The binder covered a largely hydrophobic surface of an SRPBCC family protein from Actinopolyspora, running from a β-sheet, across a glycine-rich loop, to a neighbouring helix. Its first helix lay on the sheet, its central loop paired with the target's backbone, and its second helix reached the target's helix. All structures and binding outcomes here were computed, not measured.

Target: MGHGSSEDQPPDGAGDGPWRKACRSFPAHGRARSVLGTTVGEVRSRVSVPCSPHTVWETATDWAGQQRWMLGTFVRVTGGDGQGPGSELMAFTGFGDIGVVDTMRITQWQPPVCCVVRHEGKLIRGSGGFTVVGDETGTGFEWWERFELPAVLLPLWWLLKPLVVWGLDRSLRRFRDRCVLVGRAEA

Starting binder: GPVTEEQFDKIFEDIMRLKKEMKENGDDDELDVYIPGKKPSKSSYFIVIFVVLLFFLYGFFND

Below, positions up to 63 are the binder's and higher ones the target's. Each mutant was made from the incumbent, the best design so far.

## Mutant 1

F8->L, S43->E and F56->R produced essentially unaltered predicted binding. L8 kept target F74 but lost R76, M90 and F92. E43 left L123, and R56 left L163, V164 and G167. The pose shifted and binder F12 picked up F74 and F92, perhaps compensating. The starting design stayed.

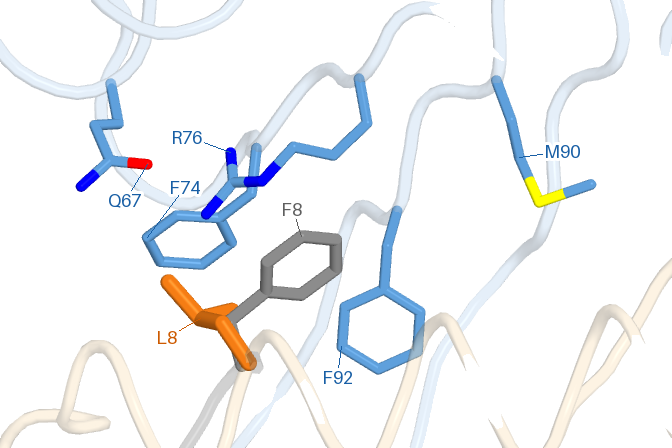
F8->L near target F74, R76, M90 and F92, with the old side chain gray, the new one orange and target residues blue. Throughout, dashed lines are the polar contacts of just the one model drawn; the discussion ignores those that don't recur across predictions.

## Mutant 2

With Y34->T, F55->W and F60->T in the sequence, predicted affinity was lower. W55 gained a hydrogen bond to the target's L71 backbone and broader packing, and T60 still met W166, but T34 lost D97. Removing two aromatic rings may have outweighed anything the tryptophan added.

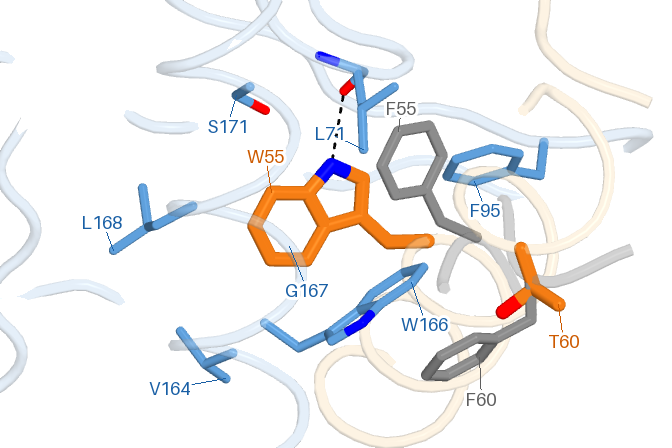
F55->W and F60->T beside target L71, F95, V164 and W166.

## Mutant 3

For T4->E with K19->R, binding was expected to stay level with the incumbent. Both positions remained peripheral: residue 4 grazed target F74, and R19 brushed T78 as well as T103. Neither change was kept.

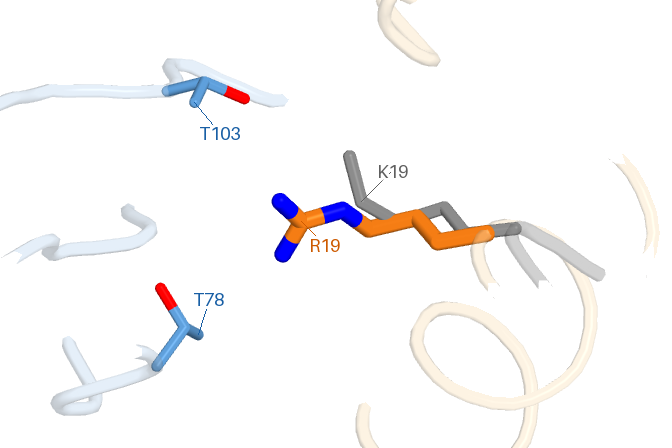
K19->R near target T78 and T103.

## Mutant 4

After L31->A, V48->M and F60->R, the modelled binder held on more loosely than the incumbent. Residue 31 remained marginal, M48 kept target V100 but lost L123, and R60 only skimmed W166, where the phenylalanine had packed. Either loss of hydrophobic contact could have contributed.

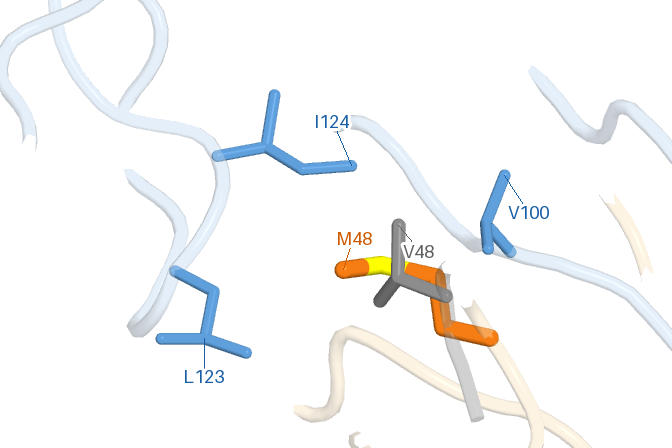
V48->M beside target V100, L123 and I124.

## Mutant 5

With N25->A, S44->T and F55->M, the binder was predicted to bind about equally well. Positions 25 and 44 had little or no contact to lose, while M55 kept target G72 and traded L71 for T93, apparently an even exchange. The incumbent stayed.

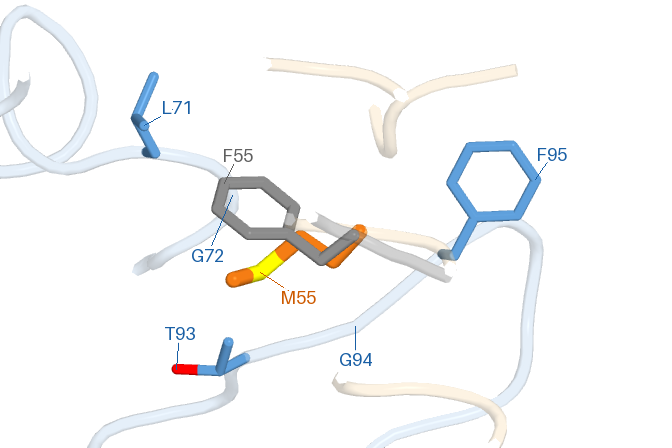
F55->M near target L71, G72 and T93.

## Mutant 6

V33->N and P36->K produced far weaker predicted binding. V33 had lightly touched target G99, V100 and L123, and P36 had rested on D97. The mutant could not be placed reliably, so I can only suspect that losing the valine or the rigid proline unsettled the binder's loop.

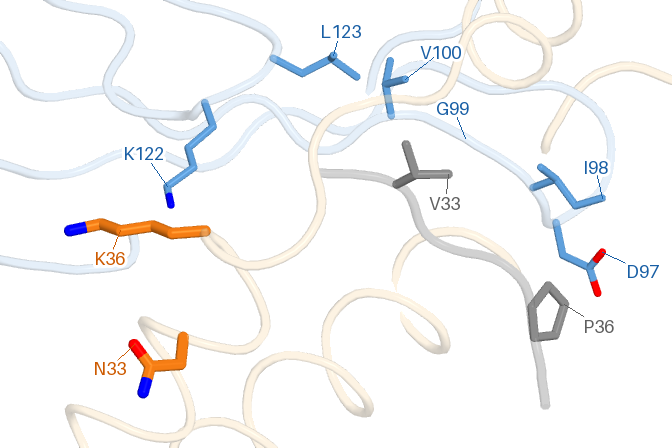
V33->N and P36->K laid onto the earlier pose, near target D97, G99, V100 and L123.

## Mutant 7

Once L31->Q, Y34->S and F60->A were in, computed affinity was far lower. No trustworthy pose emerged. L31 had been marginal, but Y34 had packed against target F92 and D97, and F60 against W166, surfaces that serine and alanine would probably cover poorly.

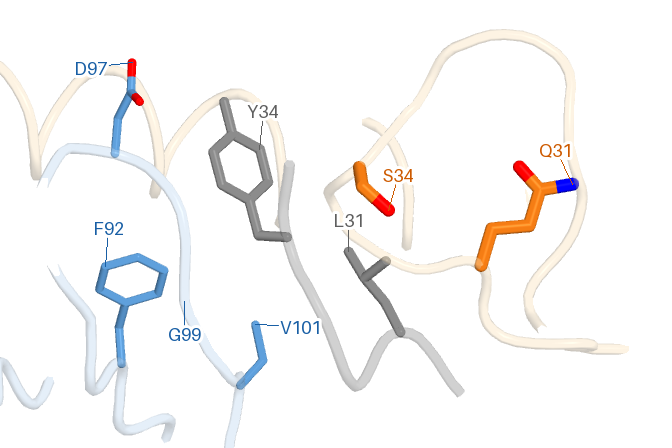
Y34->S and L31->Q laid onto the earlier pose, near target F92, D97 and V101.

## Mutant 8

For T4->V with I49->W, binding was expected to match the incumbent's. Residue 4 still only grazed target F74. W49 added W157 to the isoleucine's partners, L156 and L160, but the wider contact brought no evident benefit, and neither change was kept.

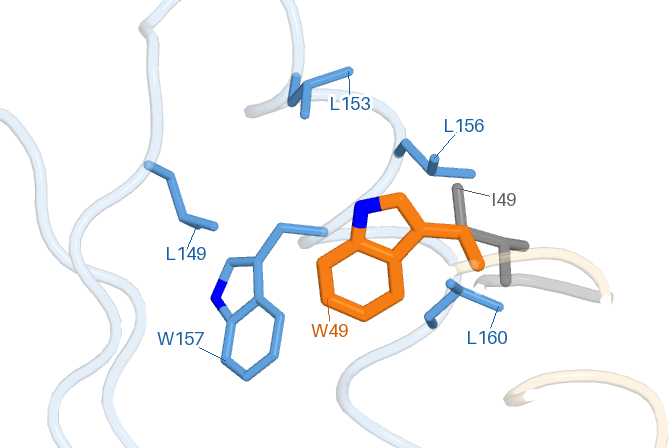
I49->W beside target L156, W157 and L160.

## Mutant 9

After V3->M, Y34->Q and D63->A, the predicted hold was far looser than the incumbent's. V3 had contacted target F74 and G96, Y34 had covered F92 and D97, and D63 had formed a salt bridge with R170. The new pose was too uncertain to show which mattered.

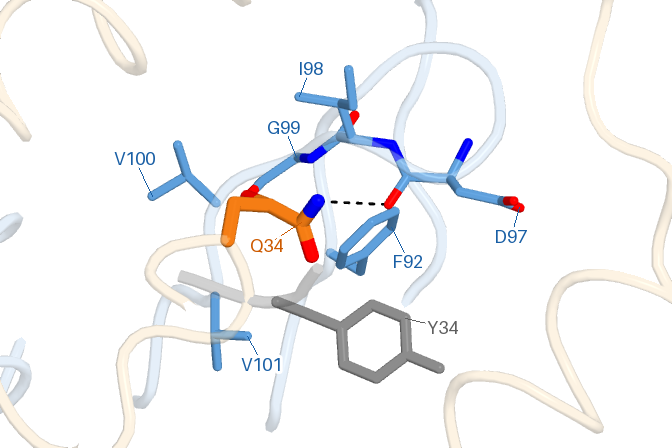
Y34->Q with target F92, D97 and G99.

## Mutant 10

With V3->P and V48->A, the binder was predicted to bind far better. P3 kept target F74 while losing G96, and its neighbour P2 gained G72. A48 sat against G99 instead of V100 and L123, while binder I49 took up L123 and V51 reached F95. Proline may have stiffened the terminus, and alanine may have let the helix settle against the target's loop, but their effects were not separated. This became the incumbent.

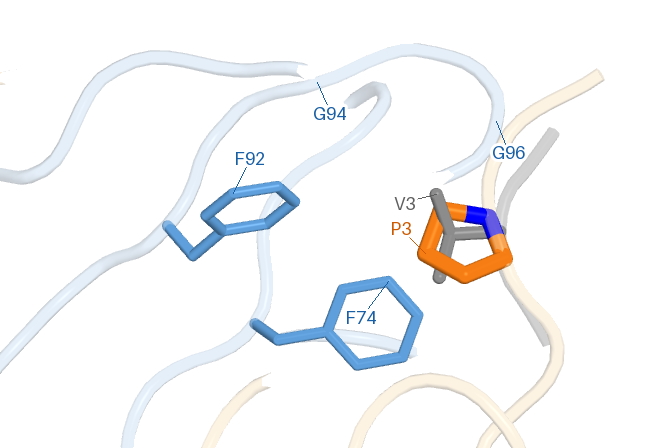
V3->P near target F74, F92, G94 and G96.

## Mutant 11

D29->E, D32->G and F55->M produced weaker modelled binding. E29 preserved the salt bridge to target K122, and M55 added L71. G32 still paired with the V101 backbone but lost the aspartate's packing and hydrogen bonds to the K122 and L123 backbone, which seems the likeliest cost.

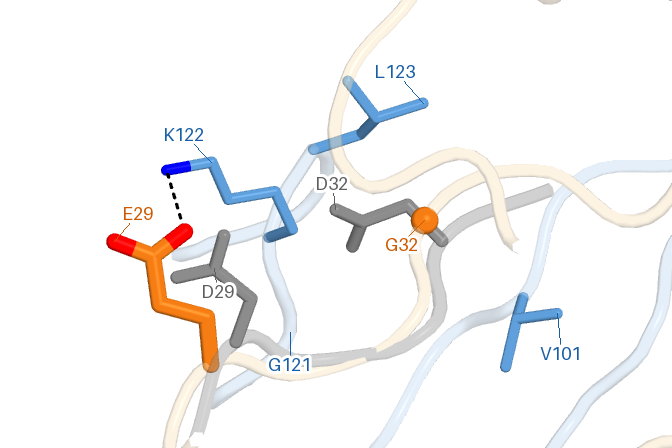
D32->G and D29->E beside target V101, K122 and L123.

## Mutant 12

With T4->R and A48->M in the sequence, predicted affinity was far lower. R4 packed against target F74, but the binder's first three residues lost contacts with G96, G72 and F74. M48 met V100 instead of G99. As in mutant 4, methionine may have been too bulky here, though it was never tried alone.

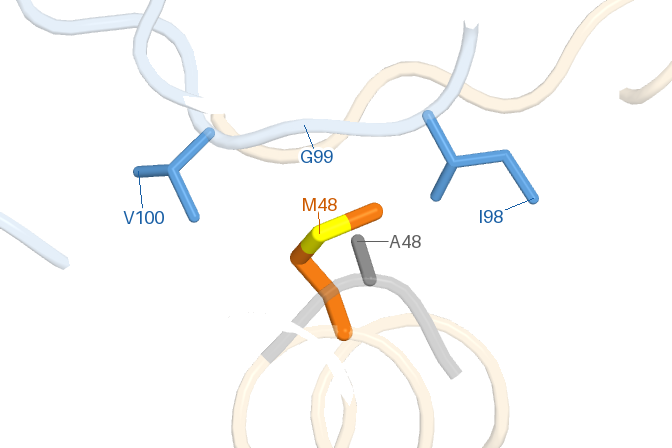
A48->M near target I98, G99 and V100.

## Mutant 13

For V51->A with G59->Y, binding was expected to stay about level. Where glycine had scarcely reached target W166, Y59 packed against it, L71 and G72, and hydrogen-bonded to the G72 backbone. A51 kept I98 but lost F95, and binder I49 and V52 also lost contacts, possibly cancelling the gain. The incumbent stayed.

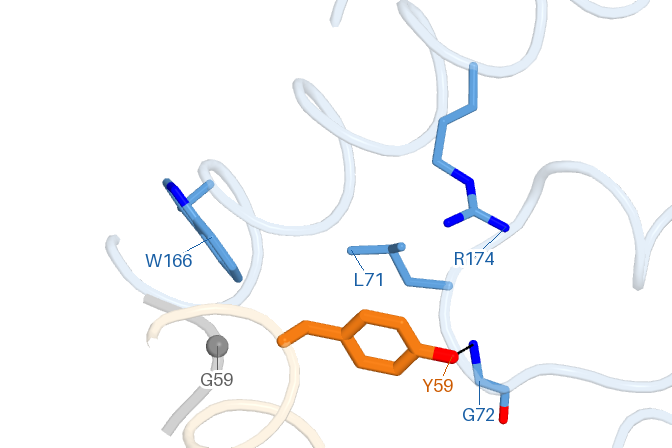
G59->Y among target L71, G72, W166 and R174.

## Mutant 14

After V51->A, F55->M and G59->Y, the modelled binder held on more tightly than the incumbent. A51 again touched target I98, and Y59 lay against L71 and W166. M55 added L71 and G94 to the phenylalanine's partners, G72 and F95. Only F55->M distinguished this from mutant 13, so it made the difference in this setting. Mutants 5 and 11 had carried it without improving, suggesting that the flexible side chain's fit near G94 depended on its neighbours. All three changes were carried forward.

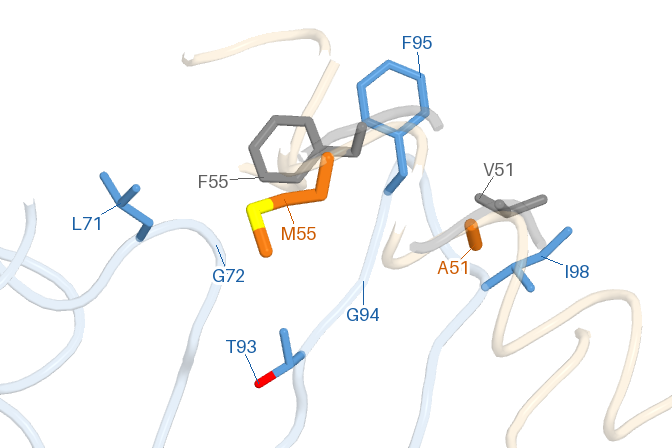
F55->M and V51->A beside target L71, G72, G94, F95 and I98.

## Mutant 15

With G1->S, I11->E and P36->V, the binder was predicted to bind worse. S1 lost the backbone hydrogen bond to target G96, although V36 gained one to D97. I11 had packed against F92 and D97, whereas E11 put a negative charge beside that aspartate, plausibly exchanging packing for repulsion.

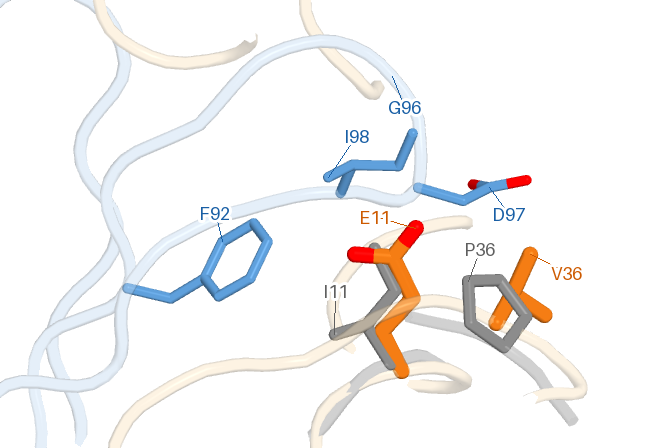
I11->E and P36->V near target F92, G96 and D97.

## Mutant 16

E5->A and M55->V left predicted binding about the same. A5 lost the hydrogen bond to target Q67, and V55 gave up L71 and G72 while keeping G94 and F95. The retained pair may therefore have been the more useful contacts for position 55. Neither change was kept.

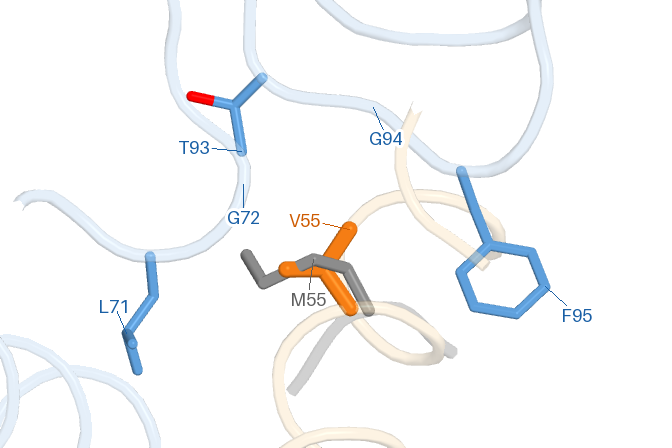
M55->V beside target L71, G72, G94 and F95.

## Mutant 17

Once Y34->L, Y45->V and F60->Q were in, computed affinity was lower. L34 kept target F92 and the backbone bond to G99 but lost D97, and binder I35 and I47 came away from I98. V45 and Q60 still met L123 and W166, respectively, though perhaps less effectively than the rings had.

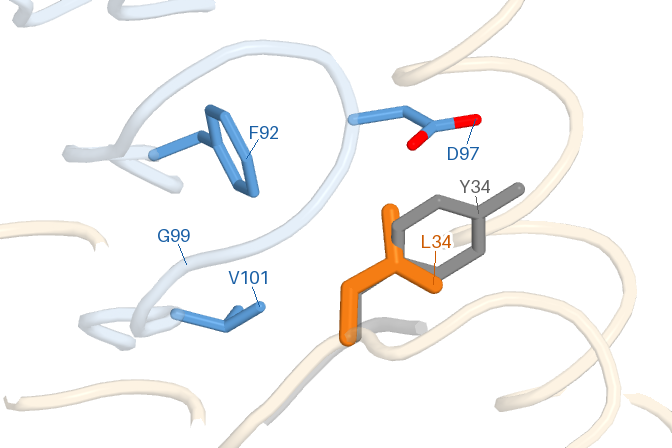
Y34->L near target F92, D97, G99 and V101.

## The resulting design

The best design was mutant 14, which carried V3->P, V48->A, V51->A, F55->M and G59->Y and was predicted to bind far better than the start.

Final binder: GPPTEEQFDKIFEDIMRLKKEMKENGDDDELDVYIPGKKPSKSSYFIAIFAVLLMFLYYFFND

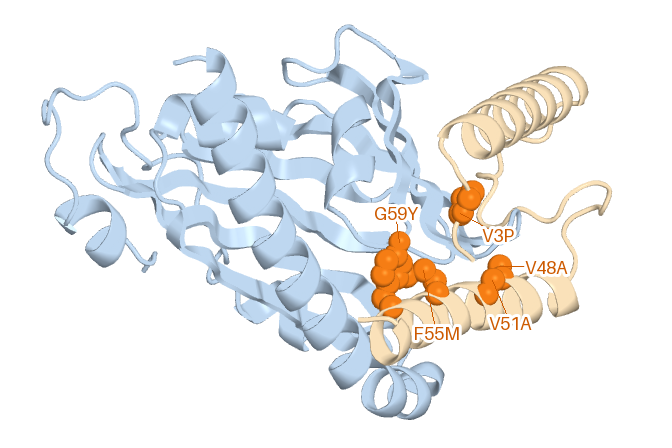
The whole final complex, with the target pale blue, the binder pale orange and side chains that differ from the start as orange spheres.

The predictions favored a central binder loop paired with the backbone of target G99 and V101, with D32 hydrogen-bonding to K122 and L123, an acid at 29 near K122, and Y34 covering F92 and D97. Every mutant that replaced Y34 or F60 fared worse, always alongside other changes, so aromatic rings look the safer choice at both.

Along the second helix, they favored a small residue at 48 against target G99, and methionine or valine at 55 against G94 and F95, in the company of A51 and Y59. On the sheet side, the favored design had proline at 3 and hydrophobic residues at 8, 11 and 12 over target F74, M90 and F92, although position 8 tolerated leucine in one combination.

The changes to avoid, judging from predictions for combined changes, were a long side chain at 48, an acid at 11 beside target D97, glycine at 32, and polar replacements for V33 and P36 together.